Scientist: What is the target?

Colleague: It is a helix-turn-helix protein from Bacillaceae, possibly just one domain. The site combines a helical face with neighboring strands and loops.

Scientist: The target sequence is: MKDVNVILINLDFLKAYLKDKDISQSQFADKVGVTQTTVNRIMNGKRNPGGKFIAGVLRSFNDLSFDEVFYYDKALSTE

The starting nanobody is: EVQLVESGGGLVQPGGSLRLSCAASGFTFKRYTMSWVRQAPGKGLEWVSYISWDSDTINYADSVKGRFTISRDNSKNTLYLQMNSLRAEDTASYYCARVLSQTMRQDVWGQGTLVTVSS

A model of the two together, with the target as the first chain:
């Protein structure tokens, strides 16, 4: 197995942001352009954000920066 | 600039109490999980406690449960640690840290405040 750098999400930051803006997971999914299932898996730590999710967040929420919501880290490949 | 500044450390007798504060600036404090970590002289880092952004999730190390209370005031950008029933083994530098969720990595640290528990 090899260690790989992955993009991770600061889940607490995003949850707090959505609560502050009164945005449901369903509304968030619609704005970002992904399914509610994708949002649910990401918000529960079951899936890492992909490029579509990342681009969607930054396009749809121009008051958010990459460094506030996402970060790079090393993931051990335990799949 | 992102800063965390701890205060409230000092010399205290066993059985005594002390309240630590951590003033945060340069970031949206209310959106981050925060933690306390300590380091006893000559020892490694020991996680003490964390509190979620909304205070809904709070956890303590077994060594401090029932004696320490973490809290936060998001309107003042301040994290607290109330330490009661202090013991000699609680002697350490106490650090406030900002936490990145998912990995729970502490990415920003304060300078620390020294707590000495001694007769």
């Amino acid at each position: 197995m090899k260690d790989v750098n992955v993009i991770l999400i600061n889940l607490d930051f995003l949850k707090a942001y959505l609560k502050d803006k009164d945005i449901s997971q369903s509304q968030f999914a619609d704005k970002v352009g992904v399914t509610q299932t994708t949002v649910n898996r990401i918000m529960n730590g079951k899936r890492n954000p992909g490029g579509k999710f990342i681009a969607g967040v930054l396009r749809s929420f121009n008051d958010l920066s990459f460094d506030e919501v996402f970060y790079y880290d090393k993931a051990l490949s335990t799949e | 600039e992102v800063q965390l500044v701890e205060s409230g450390g000092g010399l205290v007798q066993p059985g005594g109490s002390l309240r630590l504060s951590c003033a945060a600036s340069g970031f949206t404090f209310k959106r981050y999980t925060m933690s306390w970590v300590r380091q006893a002289p000559g020892k490694g880092l020991e996680w003490v406690s964390y509190i979620s952004w909304d205070s809904d999730t709070i956890n303590y190390a077994d060594s401090v449960k029932g004696r320490f209370t973490i809290s936060r005031d998001n309107s003042k950008n301040t994290l607290y640690l109330q330490m009661n029933s202090l013991r000699a083994e609680d002697t350490a530098s106490y650090y406030c840290a900002r936490v990145l969720s998912q990995t729970m990595r502490q990415d920003v640290w304060g300078q620390g405040t020294l707590v000495t528990v001694s007769s």

How do they meet?

Colleague: With each chain numbered sequentially, the binder's CDR1 and CDR2 lie against the target's helix from D12 to D20. CDR3 reaches target residues L8 to D12, plus Y71 and D73 on a strand. Every structure and binding outcome here is a prediction, not a measurement.

Scientist: What does R31V+T33R do in the binder's CDR1?

Colleague: Predicted binding is greatly reduced. Binder R31 normally packs against target F13, A16 and Y17 and forms a salt bridge with D20, while binder T33 hydrogen-bonds to target D12. The candidate has no reliable pose, and either mutation could be responsible.

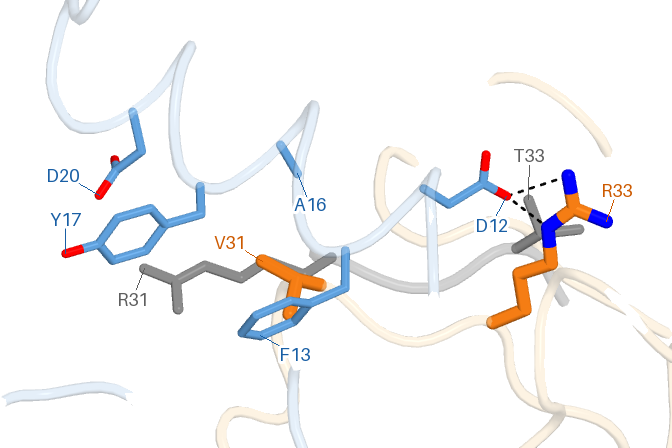
R31V+T33R near target D12, F13, Y17 and D20, with old side chains gray, new ones orange and target residues blue. Only one of the repeated predictions is pictured each time, with dashes for its possible hydrogen bonds; a bond that most other predictions lack is treated as absent in the text.

Scientist: And T33N alone?

Colleague: The predicted effect is negative. Asparagine could in principle replace threonine's hydrogen bond to target D12, but no convincing pose emerges. Polarity alone seems insufficient here.

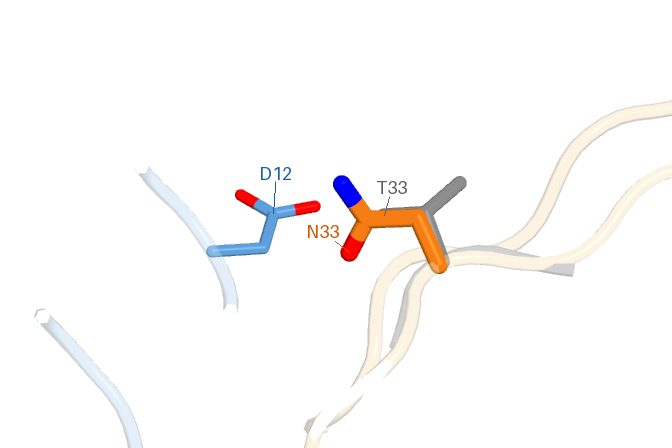
T33N, overlaid on the earlier pose, beside target D12.

Scientist: What about R31Y?

Colleague: Predicted binding is improved, and this becomes the parent sequence. Tyrosine keeps the packing against target F13, A16 and Y17, and trades the D20 salt bridge for a hydrogen bond and packing. Its ring plausibly suits this aromatic patch, with the hydroxyl serving the acidic edge.

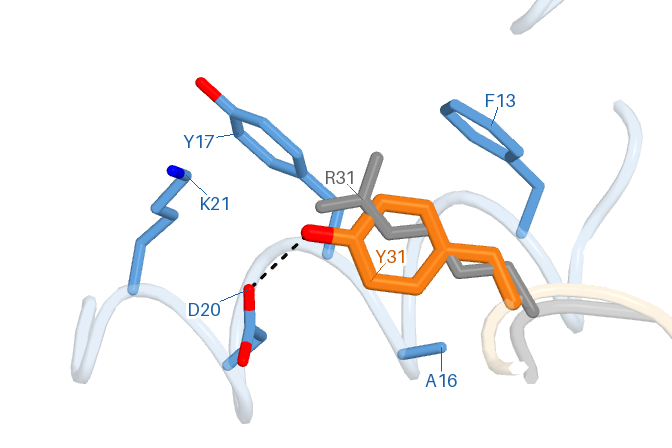
R31Y among target F13, A16, Y17 and D20.

Scientist: How does Y31F+L100I fare?

Colleague: It has a large negative predicted effect. Phenylalanine keeps the packing but cannot hydrogen-bond to target D20. In CDR3, isoleucine still touches target Y71, but neighboring binder S101 loses hydrogen bonds to target N10 and L11 while gaining one to D12. The missing hydroxyl or a shifted loop could each contribute.

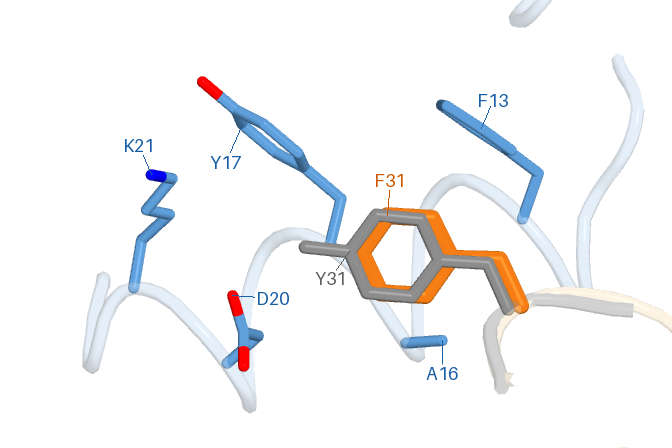
Y31F beside target F13, A16, Y17 and D20.

Scientist: What if the mutation is L100E?

Colleague: Predicted binding is sharply reduced, with no dependable pose. Leucine rests against target Y71, and a charged carboxylate is probably a poor partner for that ring.

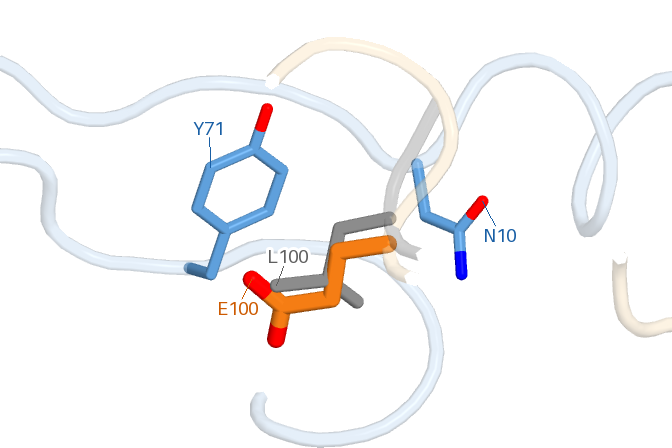
L100E near target N10 and Y71.

Scientist: What comes of T33L+W53Y, spanning CDR1 and CDR2?

Colleague: The predicted effect is positive, so both enter the parent sequence. Leucine packs against target D12 where threonine made a hydrogen bond. Binder Y53 retains tryptophan's packing on target D12 and A16, touches K15 instead of K19, and adds a backbone hydrogen bond to D12. Binder S101 also gains a bond to D12. The fit around that aspartate may be better, though neither mutation can be credited separately.

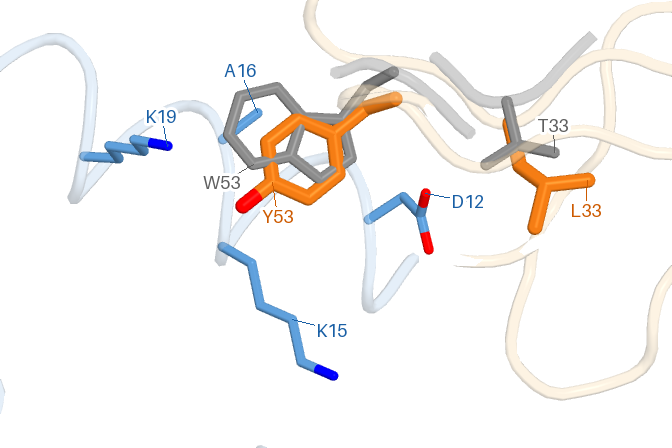
T33L+W53Y around target D12, K15, A16 and K19.

Scientist: What happens with Y31S?

Colleague: Predicted binding is heavily reduced, and the pose is uncertain. Serine keeps a hydroxyl but is presumably too short to cover target F13, A16 and Y17 or reach D20.

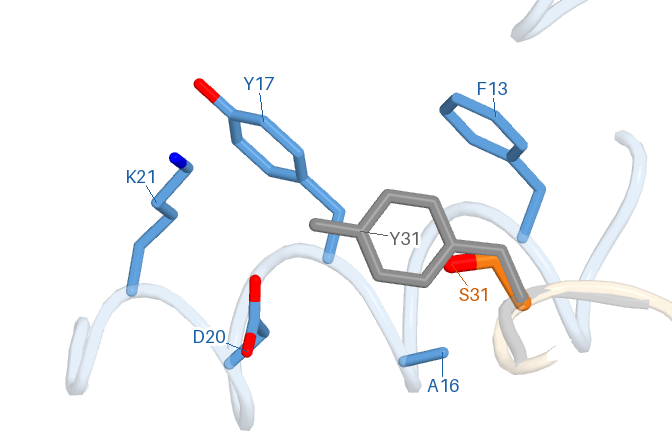
Y31S, superimposed on the earlier pose, near target F13, A16, Y17 and D20.

Scientist: And L100G, in CDR3?

Colleague: The predicted effect is strongly negative, with no trustworthy pose. Glycine removes the side chain that meets target Y71 and may also loosen the loop.

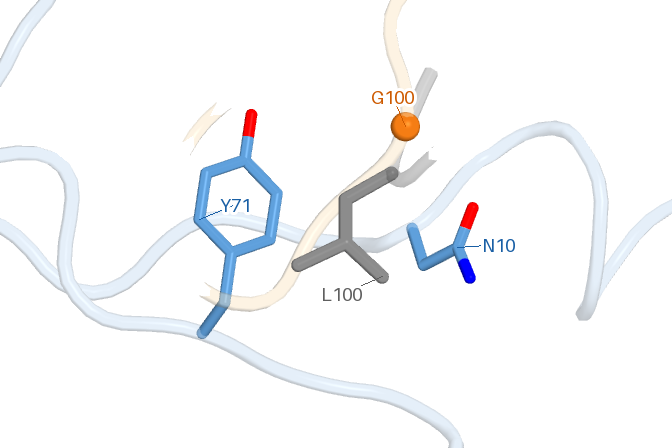
L100G near target N10 and Y71.

Scientist: How does CDR2 respond to Y53Q?

Colleague: Predicted binding is much reduced, and the candidate cannot be placed reliably. Tyrosine lies across target D12, K15 and A16, and flexible, polar glutamine probably cannot supply the same broad surface.

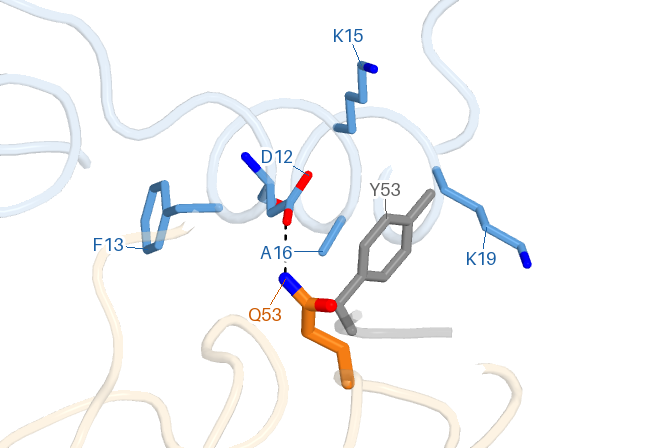
Y53Q facing target D12, K15 and A16.

Scientist: And Y53L at the same position?

Colleague: That also has a large negative predicted effect and no settled pose. Hydrophobicity alone seems inadequate. Both tryptophan and tyrosine pack against this helix, suggesting that a flat ring matters.

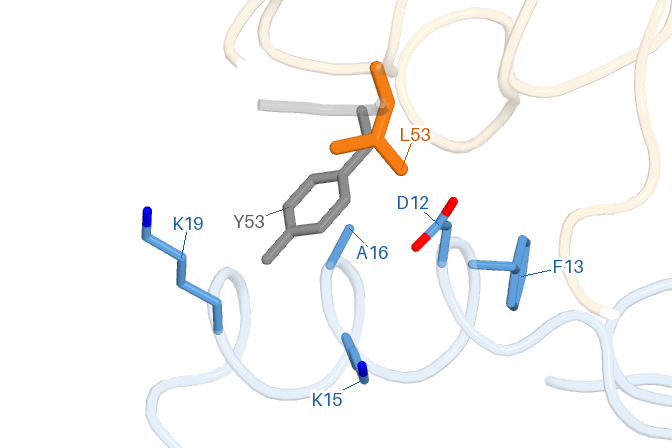
Y53L facing target D12, K15 and A16.

Scientist: What does Y31H+Q102L give?

Colleague: Greatly reduced predicted binding, without a credible pose. Histidine offers a smaller ring to the target's F13 and Y17 patch. In CDR3, glutamine packs against target L8 and L11 and hydrogen-bonds to the I9 backbone, a bond leucine's side chain cannot make. Their separate effects are unknown.

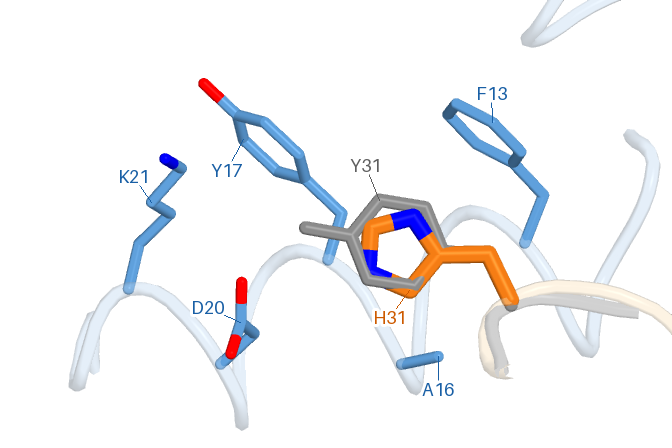
Y31H, laid over the earlier pose, by target F13, A16, Y17 and D20.

Scientist: What about K30E+Y31K in CDR1?

Colleague: The predicted effect is very negative, and no clear pose results. Binder K30 forms a salt bridge with target D20, which glutamate would likely repel. Lysine at 31 also gives up the ring, so charge reversal may be only part of the cause.

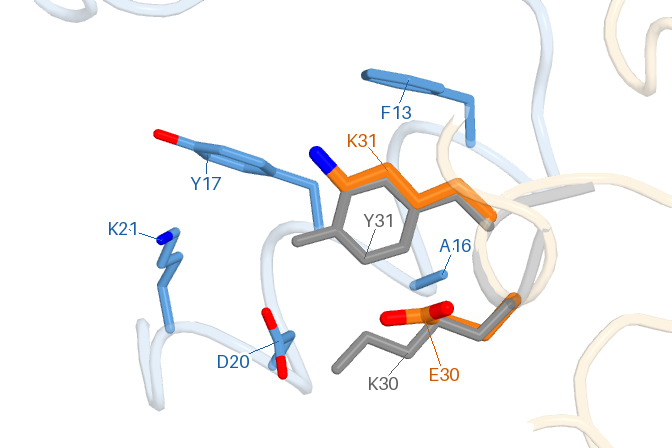
K30E+Y31K, overlaid on the earlier pose, near target F13, Y17, D20 and K21.

Scientist: How does L33T+Q102G turn out?

Colleague: Predicted binding is reduced by a wide margin. Threonine restores its hydrogen bond to target D12, but glycine gives up the contacts with L8, I9 and L11. Binder Y53 and S101 lose hydrogen bonds too, although S101 now packs against target L11. Losing the glutamine is a plausible cause, but it is not isolated.

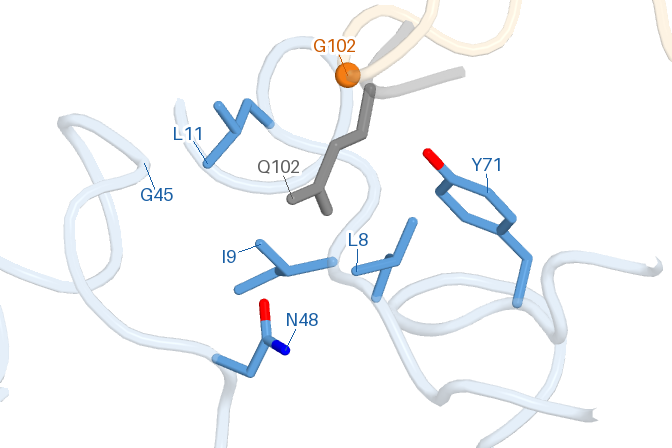
Q102G near target L8, I9, L11 and N48.

Scientist: And L33F?

Colleague: It has a strongly negative predicted effect. Phenylalanine still touches target D12, but binder Y31 and Y53 lose backbone hydrogen bonds to target F13 and D12, and Y53 leaves K15. A new salt bridge from binder D54 to target K19 does not compensate. The bulkier ring may displace both loops.

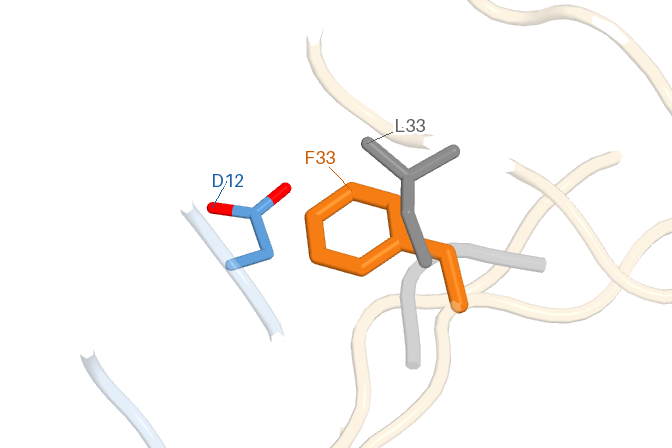
L33F beside target D12.

Scientist: What does S52A do in CDR2?

Colleague: Predicted binding is essentially unchanged, and the parent sequence stays. Serine only grazes target D12, and alanine makes no lasting contact. Binder Y53 shifts from target D12 toward K19 and D20, while binder Y31 loses its backbone bond to F13. These gains and losses may cancel.

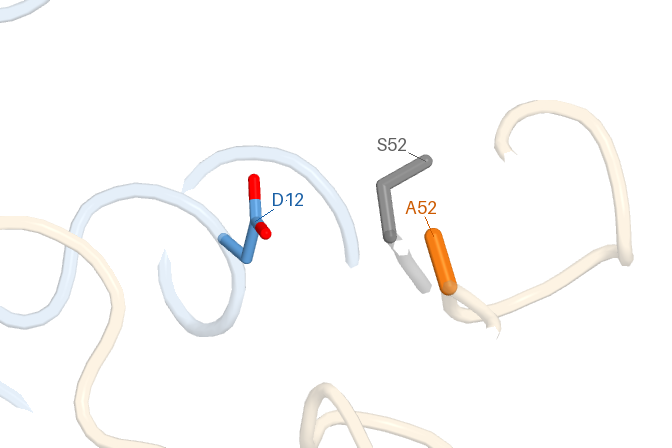
S52A near target D12.

Scientist: And Q106K in CDR3?

Colleague: Predicted binding is improved, so the parent sequence takes this mutation. Neither glutamine nor lysine touches the target consistently, and binder T103 loses its packing on target Y71. The contacts do not explain the gain.

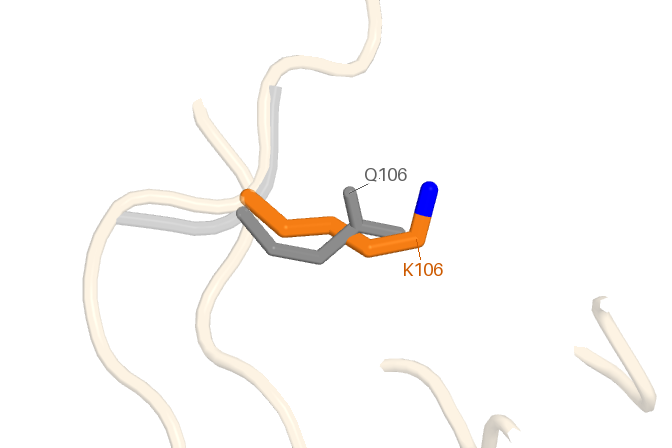
Q106K, with no target residue close enough to be drawn.

Scientist: Which design is best overall?

Colleague: The one carrying R31Y+T33L+W53Y+Q106K. Its predicted binding is greatly improved over the start, and its interface is modelled with confidence.

Its sequence is: EVQLVESGGGLVQPGGSLRLSCAASGFTFKYYLMSWVRQAPGKGLEWVSYISYDSDTINYADSVKGRFTISRDNSKNTLYLQMNSLRAEDTASYYCARVLSQTMRKDVWGQGTLVTVSS

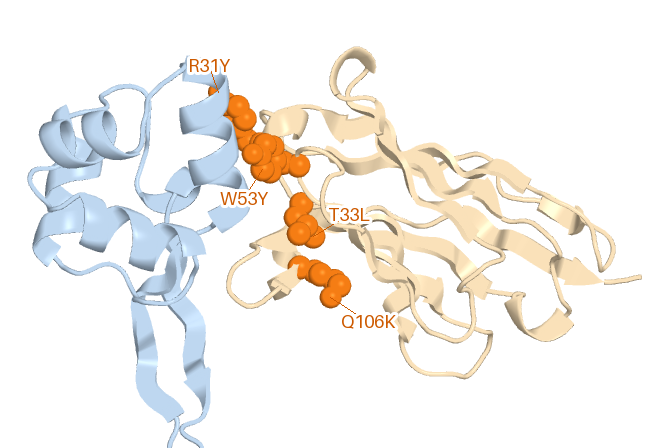
The final complex, with the target pale blue, the binder pale orange and side chains that differ from the start as orange spheres.

Scientist: So what does this target want from a binder?

Colleague: Along the helix, the predictions favor tyrosine at binder position 31, covering target F13, A16 and Y17 and hydrogen-bonding to D20, with K30 supplying a positive charge nearby. Around target D12, they favor leucine at 33 paired with tyrosine at 53.

In CDR3, they favor keeping L100 against target Y71, and Q102 against L8 and L11, with its hydrogen bonds to I9 and N48. Binder S101 bonds to target N10 through D12, T103 bonds to Y71, and R105 pairs with D73, although those three are never varied. Lysine is preferred at 106 for unclear reasons.

The predictions argue against serine at 31, asparagine or a bulky ring at 33, losing the ring at 53, and glutamate or glycine at 100. Reversing the charge at 30 and replacing Q102 also look risky, though that evidence comes only from paired mutations.